# Mutating a nanobody against a DUF3572 protein

The surface this nanobody covered was a mostly helical patch on a DUF3572 domain-containing protein, where leucines and valines lay among polar and charged residues, with loops alongside. The structures and binding effects described here were all inferred by computation, and none was observed in an experiment.

The target sequence: MPPAESNPANLRGGHSENRTVTALNALVWTLEDPARAKRLLDLTGLTPDALRAGAGDAHVLGALLDFLAAHEPDLIACAEAIGVSPGDLIRVRDALTSGGHEG

The starting nanobody: QVQLQESGGGLVQAGGSLRLSCAASGFTSSINLIGWYRQAPGKEREFVAAILIPGIIVYADSVKGRFTISRDNAKNTVYLQMNSLKPEDTAVYYCAANTFPRGQLQFYWGQGTQVTVSS

Backbone model:
């Protein structure tokens, strides 16, 4: 019996609160599978402590989304699992990294 | 029946403290993220703090250093200790959890508990 705010249409990618929620759900999906979690840490260079300290920060969540974007099957699988489109994940990644990357 | 039941809200003066509790029951899938969101009048619901598997804790920048989230797995309960409260922390605080049954995200929300911080 979820409230109206819990359906995928109410998550609205592209705004700061919704972007964090979407990115955190993608992070949870990535960490749910041990092999995928290991690849995340290996390829991003993030440690478990860095995730703990900064999982809400744009740079850490951006690194997660870069990891997913670099491998299309993972990107598609994550999007399906969390109820968004692959394009939604790319837009979240771009939003989280554009302030730091354009400069 | 999946339920998230918040408690511990109330009226407190600025600088004060409150401890919110969220009791989770009825879940048949593992809870992969559990935490707190808040909604002030006229604003969208915003993230406050969460515990992720495997025990990664995330805080919104606006509450870091003041709020502490913790989990008691034996009681299936999550707590939010809120210290150094400010009037801008006034909101309805919602417990929220996600699960991935059959690989698909399901979000669950509690009914909310009001926190009012007076100056």
């Amino acid at each position: 019996m979820p409230p109206a705010e819990s359906n995928p249409a109410n998550l609205r990618g592209g705004h700061s609160e919704n972007r964090t929620v979407t990115a955190l759900n993608a992070l949870v999906w990535t960490l749910e599978d041990p092999a995928r979690a290991k690849r995340l840490l290996d390829l991003t260079g993030l440690t478990p402590d860095a995730l703990r300290a900064g999982a809400g920060d744009a740079h850490v969540l951006g690194a997660l989304l870069d990891f997913l974007a670099a491998h299309e099957p993972d990107l598609i699988a994550c999007a399906e699992a969390i109820g968004v489109s692959p394009g939604d994940l790319i837009r979240v990644r771009d939003a989280l990294t554009s302030g730091g990357h354009e400069g | 029946q999946v339920q998230l039941q918040e408690s511990g809200g109330g009226l407190v003066q600025a600088g004060g403290s409150l401890r919110l509790s969220c009791a989770a029951s009825g879940f048949t899938s593992s809870i992969n993220l559990i935490g707190w969101y808040r909604q002030a009048p006229g604003k969208e619901r915003e993230f406050v703090a969460a515990i992720l598997i495997p025990g990664i804790i995330v805080y919104a920048d606006s509450v870091k250093g003041r709020f502490t989230i913790s989990r008691d797995n034996a009681k299936n309960t999550v707590y939010l200790q809120m210290n150094s409260l400010k009037p801008e922390d006034t909101a309805v605080y919602y417990c929220a959890a996600n699960t991935f049954p059959r690989g698909q995200l399901q979000f669950y929300w509690g009914q909310g508990t009001q926190v009012t911080v007076s100056s």

The binder's loops, CDR1, CDR2 and CDR3, met around the target's V28, with framework residues touching nearby. Each mutant was made from the running best and compared with it.

## F100P

F100P was likely a setback. In CDR3, F100 had rested against the target's V28, W29, E32, A81 and I82, and the mutant could not be placed reliably. Proline removes the aromatic ring and constrains the backbone, and either change could have hurt.

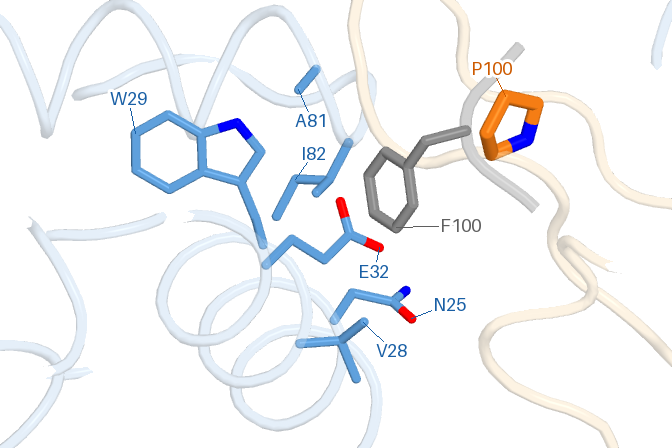
F100P, with the old side chain in gray, the new one in orange and target residues, including V28, W29 and I82, in blue. Each close-up shows one of several predicted models, with close polar atoms joined by dashes; the text follows the consensus of the predictions, so the two can differ.

## F100E

According to the prediction, F100E made the binder worse at holding the target. Again, no dependable binding geometry emerged. A carboxylate was probably a poor substitute for a ring lying against the target's nonpolar V28 and I82.

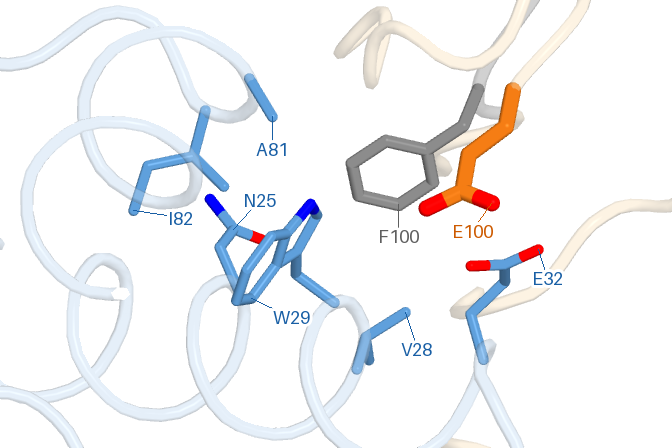
F100E beside the target's V28, E32 and I82.

## I53Y, I56V and L105G

So here was the deal with I53Y, I56V and L105G: the mutant was predicted to bind worse. In CDR2, I53 had grazed target L31 and I56 had leaned on target L51 and R52. In CDR3, L105 had touched target I82 and shared a backbone hydrogen bond with target A81. The new arrangement was uncertain, and no single mutation could be blamed.

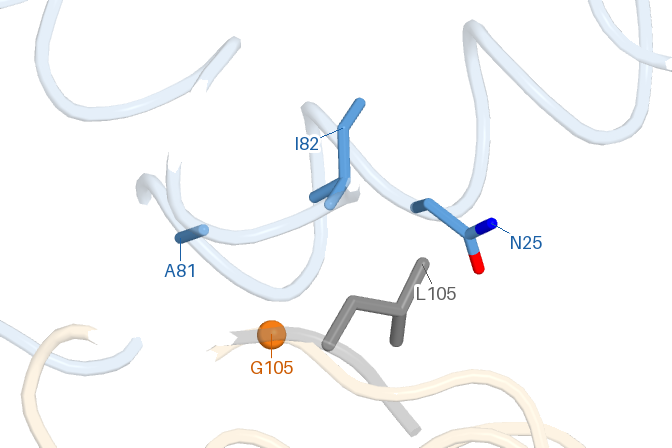
L105G with the target's N25, A81 and I82.

## L33N

Predicted affinity after L33N: reduced. This CDR1 leucine had sat against target V28, and the mutant had no convincing fit. Asparagine may have been too short and polar for the spot.

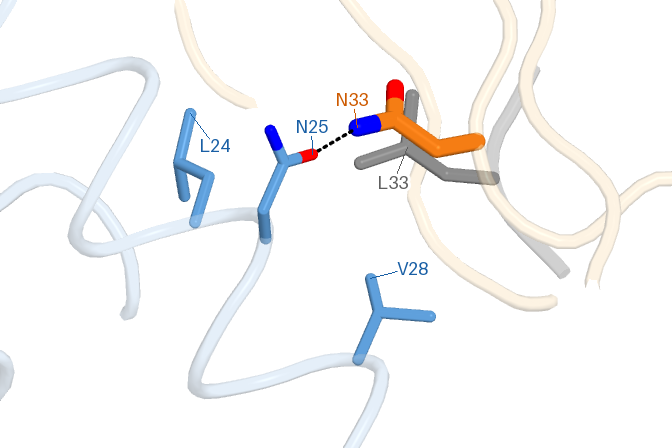
L33N near the target's L24, N25 and V28.

## P54V, L105Q and F107Y

Combining P54V, L105Q and F107Y was likely a wash. In CDR2, V54 brushed target L31, where proline had made no steady contact. Q105 kept leucine's contacts and added target N25. Also in CDR3, Y107 traded target S6 for N7 and P8, and hydrogen-bonded to N25. The extra contacts brought no evident advantage.

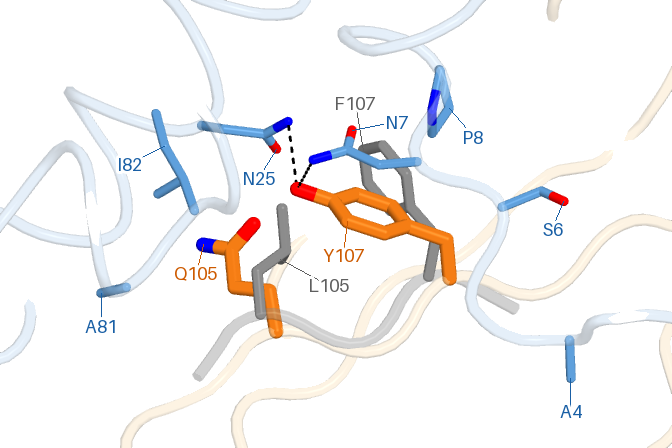
F107Y and L105Q with target residues including N7, P8, N25 and I82.

## L52F and I53G

According to the prediction, L52F with I53G left the binder no better or worse at holding the target. CDR2 position 52 moved from target L27 and V28 to L24 and N25, while glycine gave up the faint touch on target L31. The binder shifted, separating its L33 from target V28 and its F47 from target L24. The rearrangement may have accommodated the larger ring.

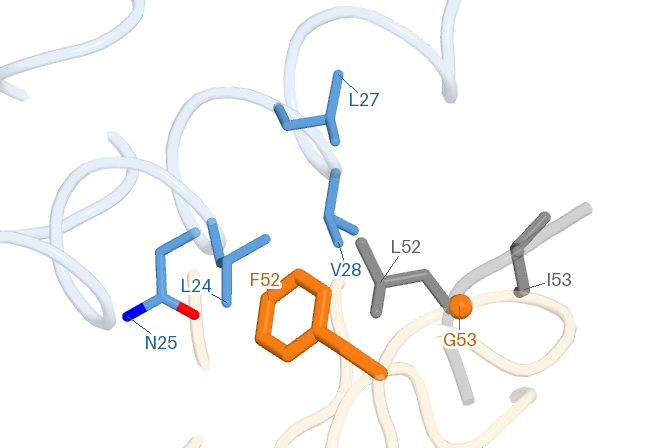
L52F and I53G with the target's L24, N25, L27 and V28.

## V58Y

The V58Y mutant was expected to bind the target worse. V58, in CDR2, had nestled against the target's L24, A55 and G56, and the mutant's position was left unresolved. So close to the target's backbone, there was probably too little room for tyrosine.

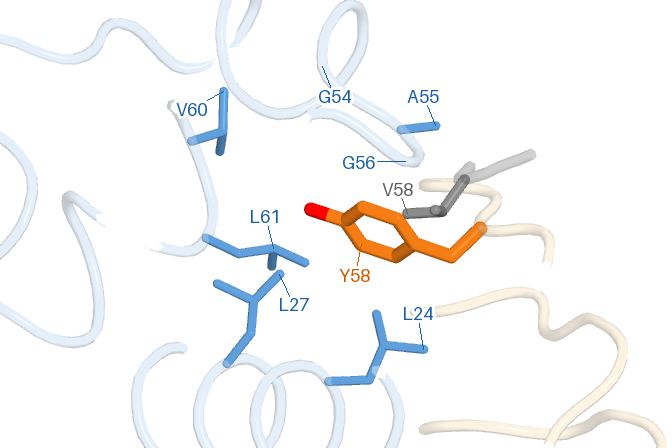
V58Y among target residues including L24, A55 and G56.

## L52V

Computed affinity after L52V: about the same. The shorter side chain exchanged target L27 and V28 for L24, which binder L33 also reached, while binder W109 left target S6. Position 52 seemed to tolerate nonpolar residues of different sizes.

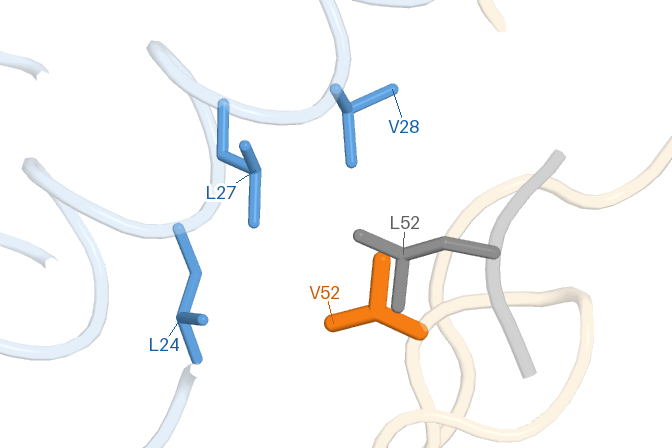
L52V beside the target's L24, L27 and V28.

## I57D

I57D was likely a wash, leaving the starting design as the running best. This CDR2 isoleucine had no lasting contact, and aspartate only skimmed target R52. Binder L33 and W109 lost their hold on target V28 and S6, respectively, at no apparent net cost.

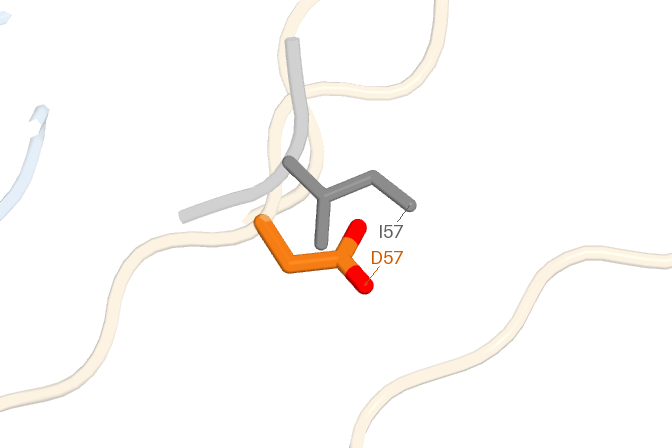
I57D, with no target residue close enough to draw.

## P54F

According to the prediction, P54F made the binder better at holding the target, and this mutant became the running best. Proline had lacked a steady partner, but phenylalanine settled against target L31, as did the binder's neighboring I53. Covering that leucine with nonpolar side chains plausibly explained the gain.

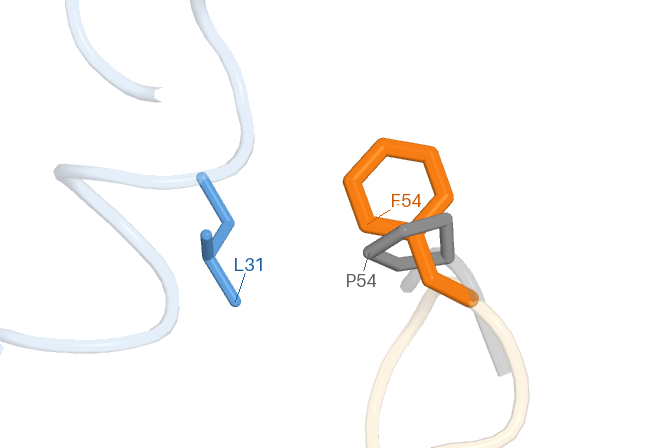
P54F next to the target's L31.

## L33M

Here was the deal with L33M: it bound better in the model, so it was carried forward with P54F. Leucine's contact with target V28 gave way to light touches on target L24 and N25, and binder F107 lost a contact with target L11. Methionine is flexible and still nonpolar, but the contacts did not explain the improvement.

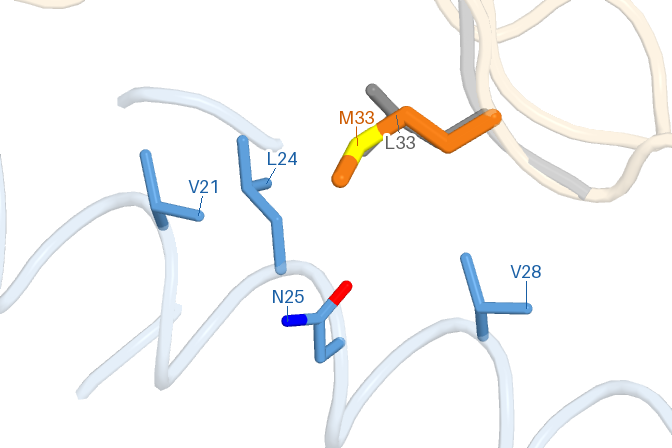
L33M with the target's V21, L24, N25 and V28.

## L105D

Predicted affinity after L105D: sharply reduced. Aspartate lost both the packing against target I82 and the backbone hydrogen bond to target A81, which it now scarcely reached. A backbone hydrogen bond from binder F54 to target R52 also disappeared. A short, charged side chain probably suited the target's nonpolar A81 and I82 poorly.

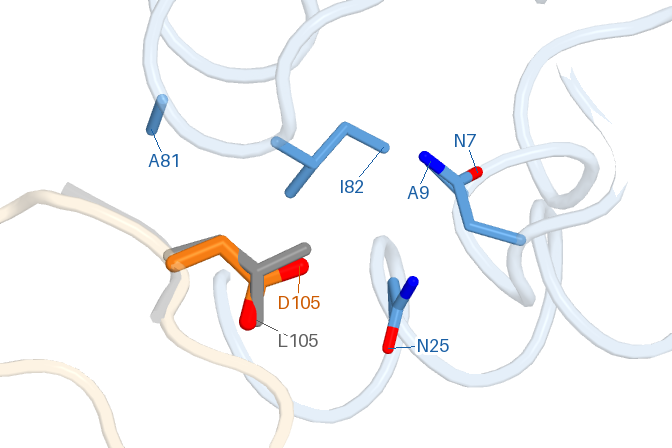
L105D near the target's N25, A81 and I82.

## I53M, F54V and I56R

Together, I53M, F54V and I56R were likely a major setback. I53 and F54 had covered target L31, F54 had bonded to target R52, and I56 had lain against target L51 and R52. No trustworthy complex emerged. Losing the ring or putting a positive charge beside target R52 could have hurt, but the effects could not be separated.

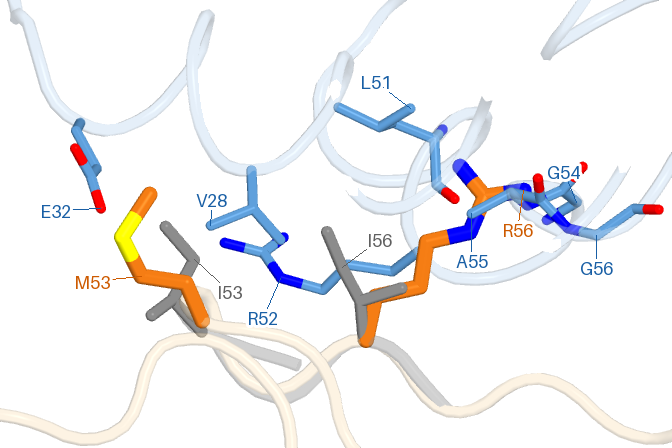
I56R and I53M, laid onto the earlier design's pose, with target residues including V28, E32, L51 and R52.

## G55D, Q104L and F107E

According to the prediction, G55D, Q104L and F107E improved the binder's hold, and all three joined the running best. In CDR2, D55 just reached target R52, where glycine had no regular contact. In CDR3, Q104 had brushed target E80 and A81, while L104 sat firmly against A81. E107 gave up phenylalanine's contact with target P8. Elsewhere, binder L105 gained target N25 and binder I56 lost target L51. Charge attraction or closer packing may have helped, though no mutation was tested alone.

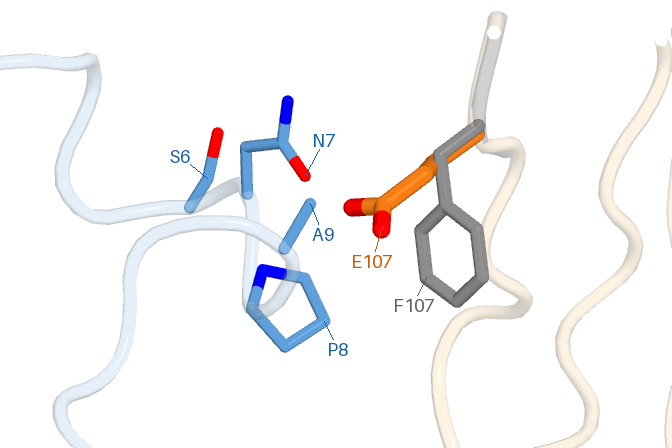
F107E with the target's S6, N7, P8 and A9.

## N32K and L105I

The mutant carrying N32K and L105I was predicted to bind better, and both mutations were kept. In CDR1, lysine preserved asparagine's contact with target V28 and replaced its hydrogen bond to target E32 with a salt bridge. I105 retained leucine's contacts and added packing against target A81, while binder L104 moved from there to target E80. Either mutation, or both, could have supplied the gain.

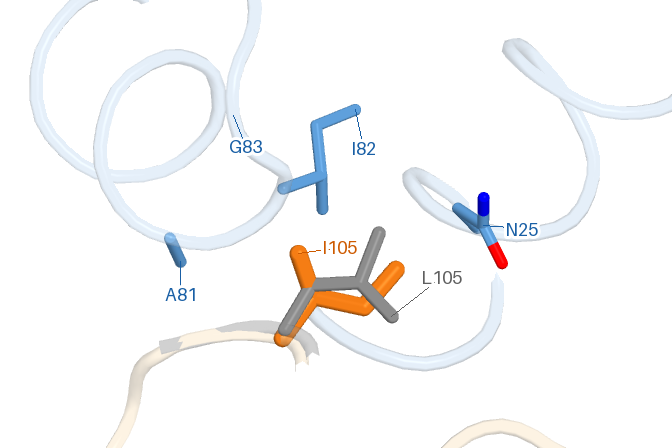
L105I beside the target's N25, A81, I82 and G83.

## F100L and I105G

Modelled affinity after F100L and I105G: reduced. L100 still met target V28 and I82 but lost A81. G105 merely grazed target A81, giving up isoleucine's packing and backbone hydrogen bond. The binder shifted, its L104 leaving target E80 and its K64 forming a salt bridge with target D57. That bridge apparently could not make up for the thinner CDR3 contact.

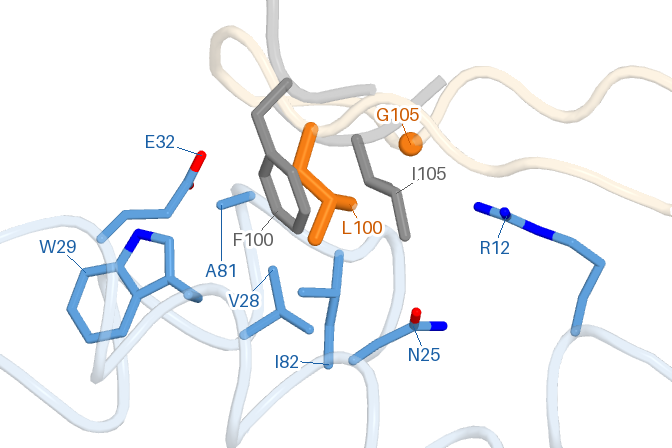
F100L and I105G with target residues including N25, V28, A81 and I82.

## The overall best: N32K, L33M, P54F, G55D, Q104L, L105I and F107E

The best design carried these seven mutations. It was predicted to bind far better than the start, with a confidently modelled interface.

Its sequence: QVQLQESGGGLVQAGGSLRLSCAASGFTSSIKMIGWYRQAPGKEREFVAAILIFDIIVYADSVKGRFTISRDNAKNTVYLQMNSLKPEDTAVYYCAANTFPRGLIQEYWGQGTQVTVSS

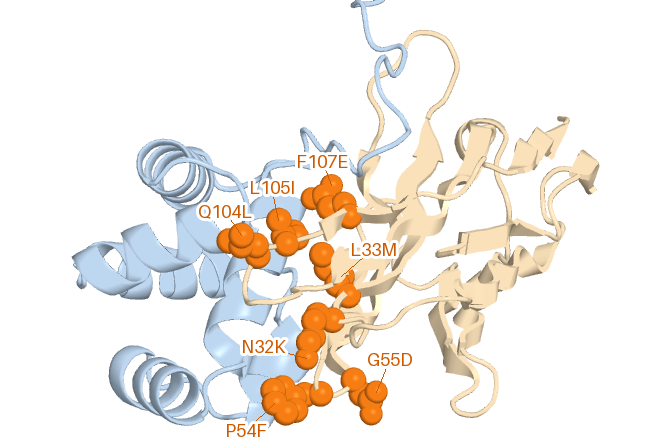
The whole final complex, with the target in pale blue, the binder in pale orange and side chains that differ from the start as orange spheres.

## What this target wants from a binder

The predictions favored nonpolar cover along the target helix bearing L24, V28 and L31. On the binder, that meant methionine at 33, phenylalanine at 54 beside I53, and a compact valine at 58. In CDR3, they favored F100 spanning target V28, A81 and I82, and a substantial uncharged residue at 105, such as isoleucine, with its backbone bonded to target A81.

Complementary charges, binder K32 at target E32 and binder D55 near target R52, appeared in favored designs, as did binder L104, though only alongside other mutations. Binder positions 52, 57 and 107 looked more forgiving.

The predictions argued against proline or glutamate at binder position 100, aspartate at 105, asparagine at 33 and tyrosine at 58. Glycine at 105 and arginine at 56 were also suspect, but were only tried in combinations.